Designing a minibinder against a Haliotis acetyltransferase-like protein

The target was thialysine N-epsilon-acetyltransferase-like isoform X2, from Haliotis.

Target sequence: MSRLSIMSDYIIRDARVEDCSEIFLMLKELHEHLKVLDHMTLEEEALKNDGFGEDKFFQCIVAEEKPSGEDKPALVGYLLYFWAYTTSAGRMMVVQDFYVRQTYRTQGTGSALWAHATKVALEKGCRKVEWIVHDWNVQAIKFYKKLGGVDMSKGEGWLVYRLDVNAMRSVVATDTVNKQ

Starting minibinder: MTLHERLTIEERREFERVVSEEAYERFGIILTAQSAEDFAYMYIEKHKDEDLNLEEAIELFIEDIS

Backbone model:
Amino acid sequence: MSRLSIMSDYIIRDARVEDCSEIFLMLKELHEHLKVLDHMTLEEEALKNDGFGEDKFFQCIVAEEKPSGEDKPALVGYLLYFWAYTTSAGRMMVVQDFYVRQTYRTQGTGSALWAHATKVALEKGCRKVEWIVHDWNVQAIKFYKKLGGVDMSKGEGWLVYRLDVNAMRSVVATDTVNKQ
Amino acid sequence: MTLHERLTIEERREFERVVSEEAYERFGIILTAQSAEDFAYMYIEKHKDEDLNLEEAIELFIEDIS
């Protein structure tokens, strides 16, 4: 057996609805690390409905540990993305989040999740994969540069604009008045 | 006013940076932009009625996760 079989102690696959409870445990784990679990509002049922229901608001890829003897396999990471579209280029993928449990971070699991997402994007005919990172997040930027990611905002001066809920309500109220 | 409302945009950005830095240094976690914003907001909201400035909020966060 080559050393490559040892480096394959996990598989990367699309998530299934049955994975939701374990994905949710990883989300709780992350909230516990940052001491905000008491303020976590997302519920497991919402995750299940939004990812695996009739209208999907995200897609998910998981890393799953291979069995080692009698142990049951566990999920050790995830990546969340959604499909987007531009009139100029067609299909694209947007990566929203990813997470790898601490004991698996030195095993290339993050890179493997991203490689799988990229493969899915290519198979779906996507012309690009995009995501957002803060300019001060040196370690994340280092990781993304290794993937071949390019900073589009510095080169082209893109800005991110947002309407919060109150602004959204204001737009709706103004629009109903203006349509008279 | 809540703690979030009393912090400036620059102060909220600095807290987001601290949260992301500690997540990486302590746990090896790379937070995405939205996660950094959301976790920072949740922590600030957890302490919304406390009379804290930015430095005190950072010190409290670091104590909590240590």

All structures and shifts in binding were computed, not measured.

1. The verdict on L31I/E37Y was improved predicted binding. In the binder's strand, L31 had rested against target L34 and made a backbone hydrogen bond to target N137, whereas I31 only grazed target L30 and F98. In helix 2, Y37 gave up a salt bridge to target R162. Meanwhile, binder G28 and I30 gained backbone hydrogen bonds with target Q102 and V100, binder Y24 moved from target Q139 to Q102, and helix 1 lost some packing on target W136. Beta-branched isoleucine suits strands and may have encouraged the backbone pairing, although neither change was tested alone. This variant became the working design.

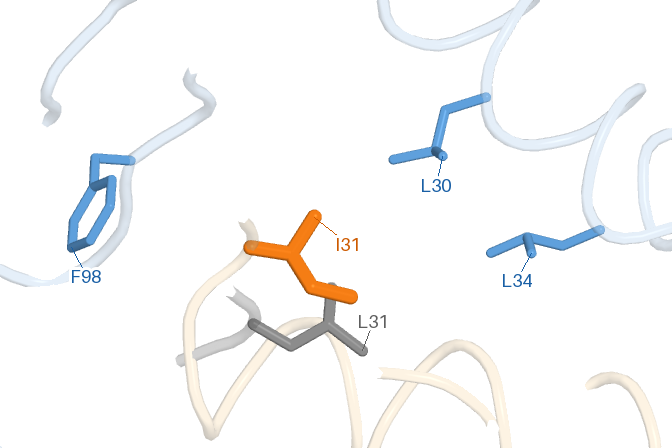
L31I is shown with the old side chain in gray, the new one in orange, and target L30, L34 and F98 in blue. Each close-up shows one of several predicted models, with close polar atoms joined by dashes; the text counts only contacts that most of the models share.

2. Y24H/F27W left the binder's predicted potency about the same. In helix 1, H24 hydrogen-bonded to target Q102 where tyrosine had packed. The larger W27 kept phenylalanine's contact with target H33, added a hydrogen bond to it and reached target L34. The new hydrogen bonds may only have replaced bonds to water. Neither change was kept.

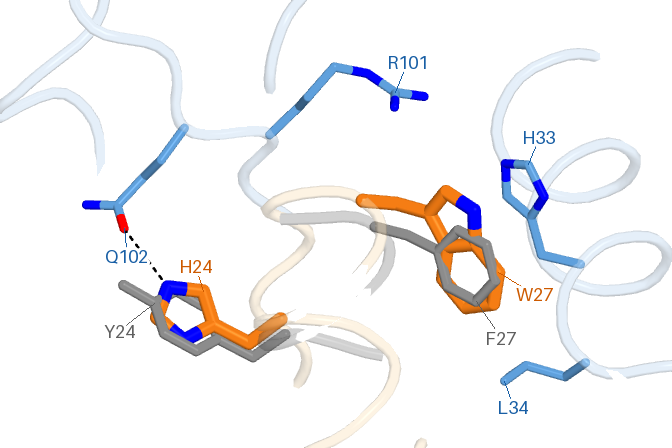
F27W and Y24H are shown with target H33, L34, R101 and Q102.

3. In summary, H4Y/D64S was a large predicted setback. Binder loop position 4 had no lasting target contact with either side chain. In helix 3, D64 had lain against target K35, which the smaller, neutral serine scarcely reached. Binder K46 gained a salt bridge with target D38, so the contacts did not readily explain so large a loss. The pair was dropped.

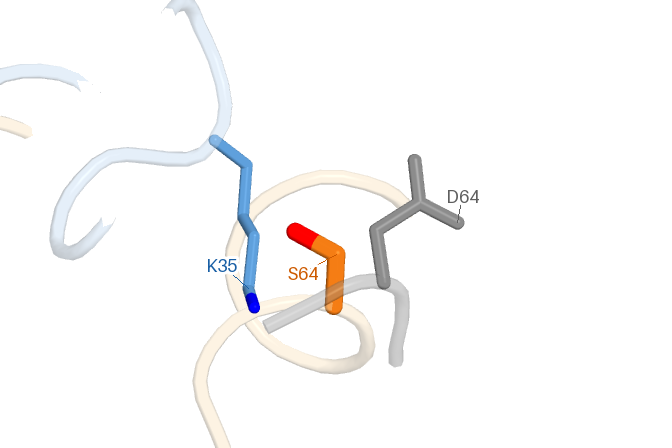
D64S is shown beside target K35.

4. The verdict on I30F/Q34R/D64E was reduced predicted binding. Binder I30 had packed against target F98, V100 and Q102, but F30 retained only F98 and lost the backbone bond to V100. Binder R34 traded a hydrogen bond to target R162 for packing on target Q96 and I132, and E64 only brushed target K35. A bulky ring may have pried the strand loose, though the other changes could have contributed. The working design stood.

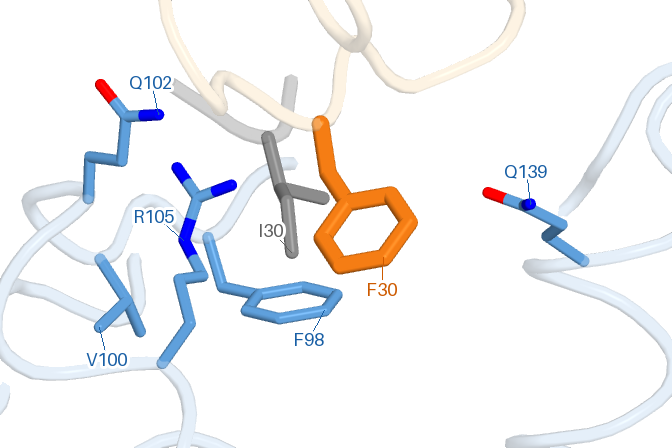
I30F is shown with target F98, V100, Q102, R105 and Q139.

5. Y24L/D64H rendered the binder far less potent in the prediction. Leucine kept little of the tyrosine's packing against target Q102, while H64 still lay against target K35. The salt bridge from binder K46 to target D38 reappeared. Losing a flat ring against the glutamine was one plausible cause, but could not be separated from D64H. Both changes were discarded.

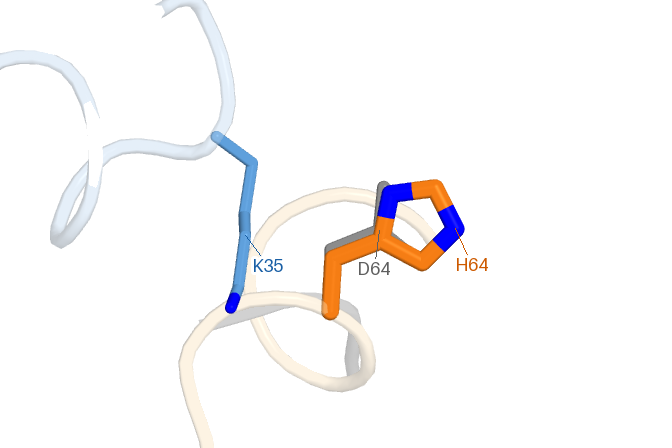
D64H is shown beside target K35.

6. F27Q/M42E amounted to a large predicted setback. Binder F27 had covered target H33, and M42 had nestled among target H31, V36 and H39. The variant could not be placed reliably on the target, so its contacts were unknown. Polar side chains probably suited these packing sites poorly, since burying them costs favorable interactions with water. The variant was set aside.

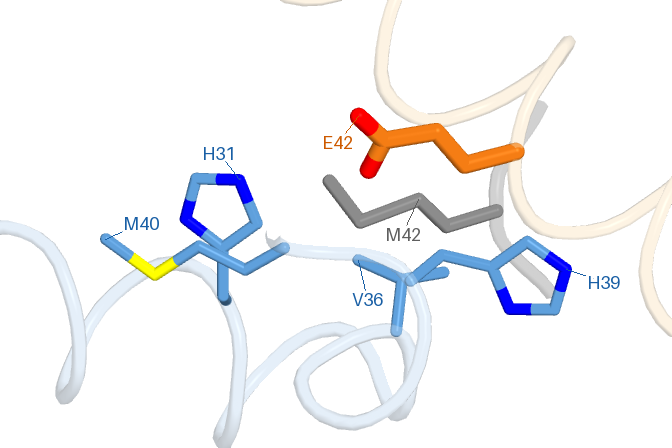
M42E is shown with target H31, V36, H39 and M40.

7. The verdict on Y43F/E45D was sharply reduced predicted binding. In helix 2, F43 met target V36 as tyrosine had, and D45 made fuller contact with target H39 than glutamate had. Farther away, binder I30 lost its backbone bond to target V100. The local contacts did not explain the result, though a disturbed strand might have mattered. These conservative changes were not retained.

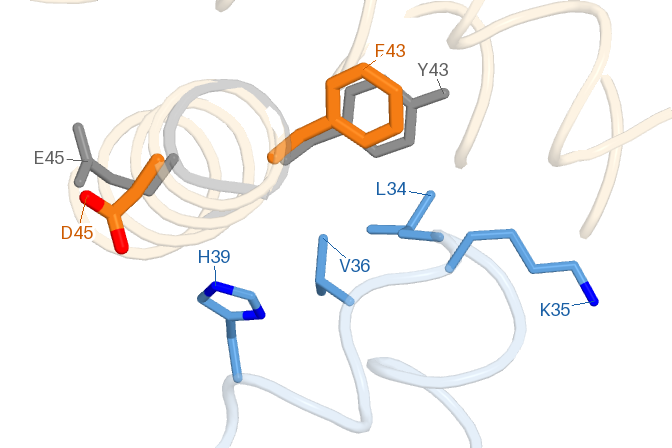
Y43F and E45D are shown with target L34, K35, V36 and H39.

8. G28W/I30L/Q34E was predicted to render the binder much less potent. Binder W28 kept the backbone bond to target Q102 and added packing there, while E34 turned a hydrogen bond with target R162 into a salt bridge. Binder L30 held its backbone bond but lost isoleucine's packing on target F98, V100 and Q102. That loss, or the loss of a flexible loop glycine, may have outweighed the gains. Nothing was carried forward.

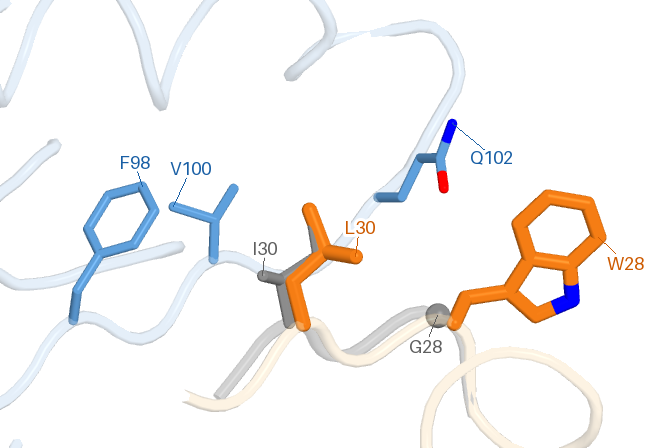
I30L and G28W are shown with target F98, V100 and Q102.

9. The summary for Q34Y/A36K was a large setback in computed binding. Binder Y34 leaned on target I132 in place of glutamine's bond to target R162, and K36 lost alanine's faint contact with target H134. Helix 1 exchanged several contacts, and binder Y24 and G28 both let go of target Q102. The two larger side chains may have shifted the whole binder. The working design was retained.

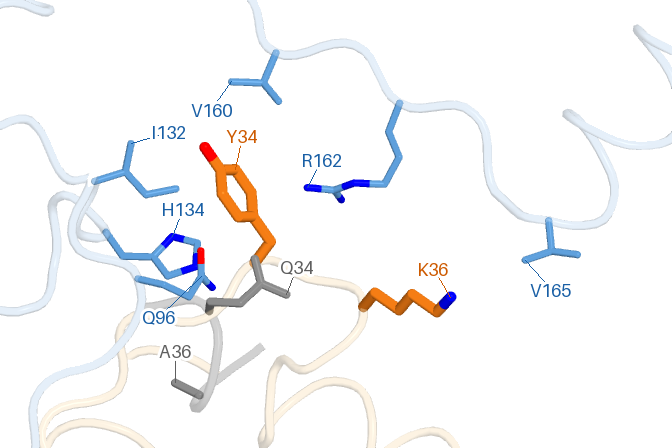
Q34Y and A36K are shown with target Q96, I132, H134, V160, R162 and V165.

10. The verdict on E16L/A23S/Y24S was greatly reduced predicted binding. In helix 1, E16 had hydrogen-bonded to target H134, A23 had skimmed target L34, and Y24 had rested on target Q102. No dependable model of the new complex emerged. Leucine's side chain cannot hydrogen-bond and serine cannot fill a ring's space, so several supports may have failed together. All three changes were dropped.

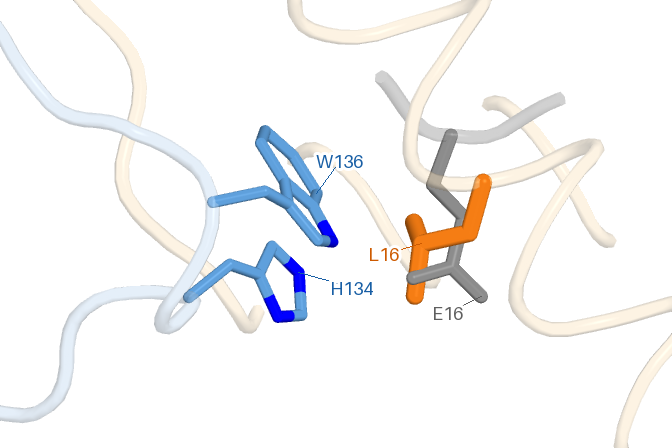
E16L is shown with target H134 and W136.

11. E45M/F61K rendered predicted binding far weaker. Binder E45 had hardly reached target H39, while F61 in helix 3 had packed against target L34. Again the bound arrangement was too uncertain to interpret. Putting a charged lysine beside a hydrophobic leucine seemed the likelier cause, although it was not isolated. The variant was rejected.

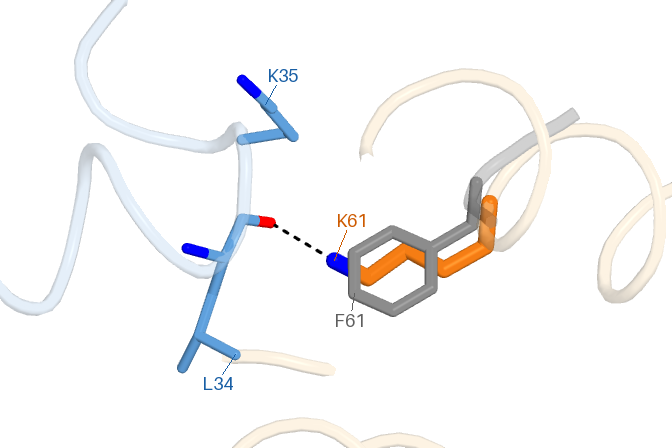
F61K is shown with target L34 and K35.

12. In summary, S20L/F27Y/I31D was a major predicted setback. Binder L20 extended its packing from target W136 to N137, and Y27 added target L30 and Y99 to its contact with H33. Where I31 had made only light contact, D31 paired with the backbone of target F98 and touched target V133. However, binder Y24 lost its packing on target Q102, and G28 and I30 lost their backbone bonds. The new contacts apparently did not compensate, and the working design stood.

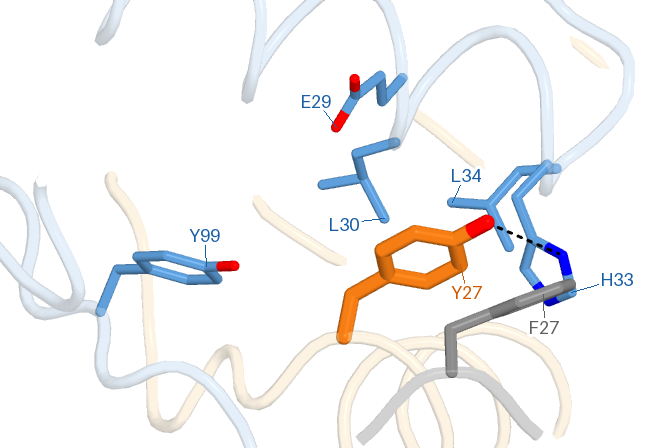
F27Y is shown with target E29, L30, H33, L34 and Y99.

13. The verdict on A36L/M42L was much poorer predicted binding. Binder L36 pressed against target H134 and W136, where alanine had only grazed H134. Binder L42 kept target V36 and H39 but lost H31. Once more, binder Y24 left target Q102 and the backbone bonds of G28 and I30 disappeared. Together with variant 9, this suggested that bulk at binder position 36 displaced the interface. Neither change was adopted.

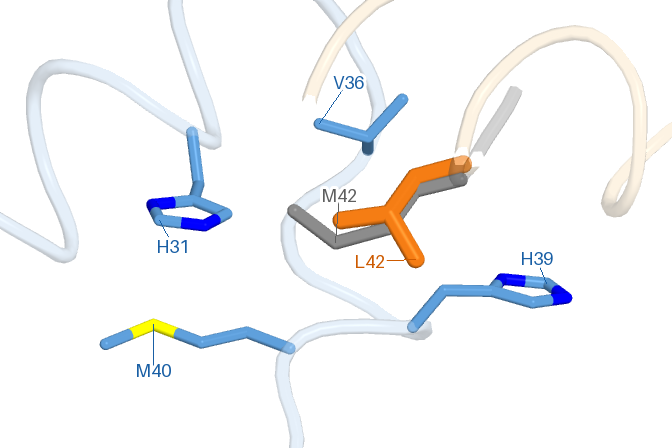
M42L is shown with target H31, V36, H39 and M40.

14. R13K/I29V/Q34H rendered the binder neither clearly more nor less potent in the prediction. Binder K13 preserved the salt bridge to target D135 and added packing on target W136, while V29 kept isoleucine's contacts with target L30 and Y99. Binder H34 exchanged the hydrogen bond to target R162 for packing on target Q96 and I132. Conserving charge and beta-branching seemed sufficient, and that hydrogen bond appeared dispensable. The working design was unchanged.

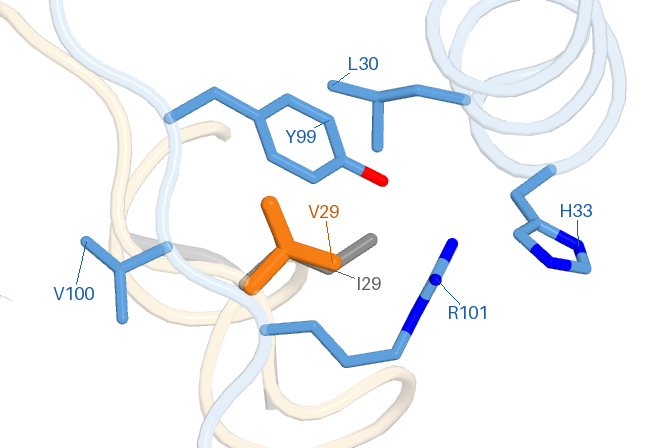
I29V is shown with target L30, H33, Y99, V100 and R101.

15. The summary for T32S/M42L/D64Q was a predicted improvement. In the loop after the binder's strand, S32 kept threonine's contacts with target D97 and F98 and added a backbone hydrogen bond to F98. Binder L42 retained only target V36 of methionine's partners, and Q64 made little contact with target K35. Binder R13 regained target W136, while I30 lost target F98. Extended backbone pairing offered a plausible explanation, though no change was isolated. Neither methionine at binder position 42 nor a negative charge at 64 was evidently essential. This became the working design.

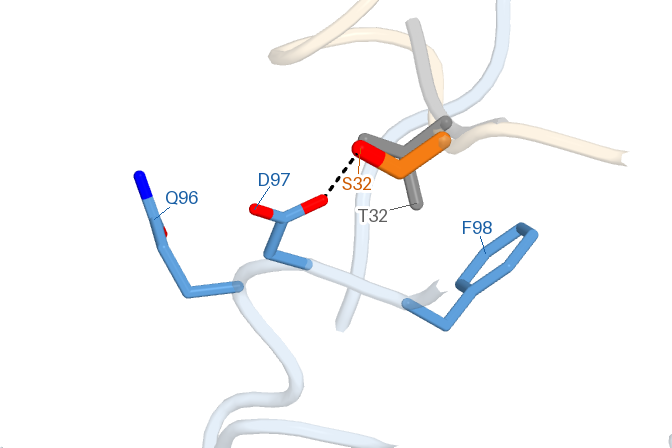
T32S is shown with target Q96, D97 and F98.

16. The verdict on Y37F/F61W was reduced predicted binding. Binder F37, like tyrosine, only skirted target R162. Binder W61 kept the packing on target L34 and added a hydrogen bond to its backbone, while binder K46 and I65 gained contacts with target D38 and K35. These gains left the decline unexplained, and the changes were dropped.

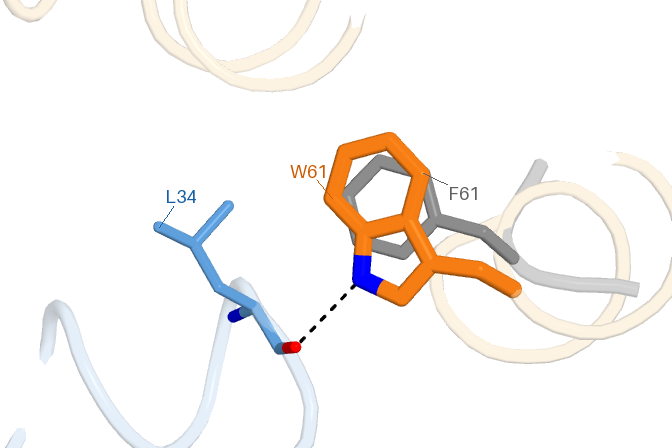
F61W is shown beside target L34.

The best design was variant 15, which carried L31I/T32S/E37Y/M42L/D64Q and was predicted to bind far better than the start, with a confidently modelled interface.

Final sequence: MTLHERLTIEERREFERVVSEEAYERFGIIISAQSAYDFAYLYIEKHKDEDLNLEEAIELFIEQIS

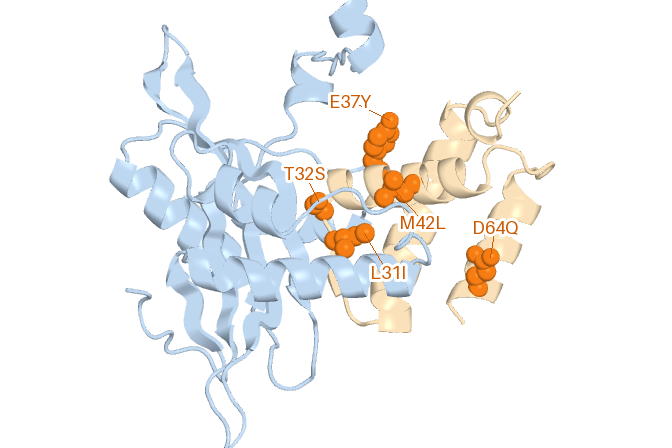
The final complex is shown with the target in pale blue, the binder in pale orange, and side chains that differ from the start as orange spheres.

The predictions favored a binder whose positions 28, 30 and 32 paired with the backbone of target Q102, V100 and F98. That segment did best with glycine at 28, beta-branched hydrophobic residues at 29 to 31, and serine at 32, which joined S35 in bonding to target D97. In helix 1, they favored a positive residue at 13 for target D135, a hydrogen-bonding E16 for target H134, R17 and S20 against target W136, and rings at 24 and 27 for target Q102 and H33. Hydrophobic or aromatic side chains at binder positions 39, 42, 43, 61 and 65 covered the patch around target L34 and V36.

The predictions disfavored variants with charge at binder position 31, 42 or 61, bulk at 28 or 36, or a replacement for I30 or Y43, although each such change had companions. Extra contacts elsewhere never brought a predicted gain when the backbone pairing with target V100 or Q102 was lost.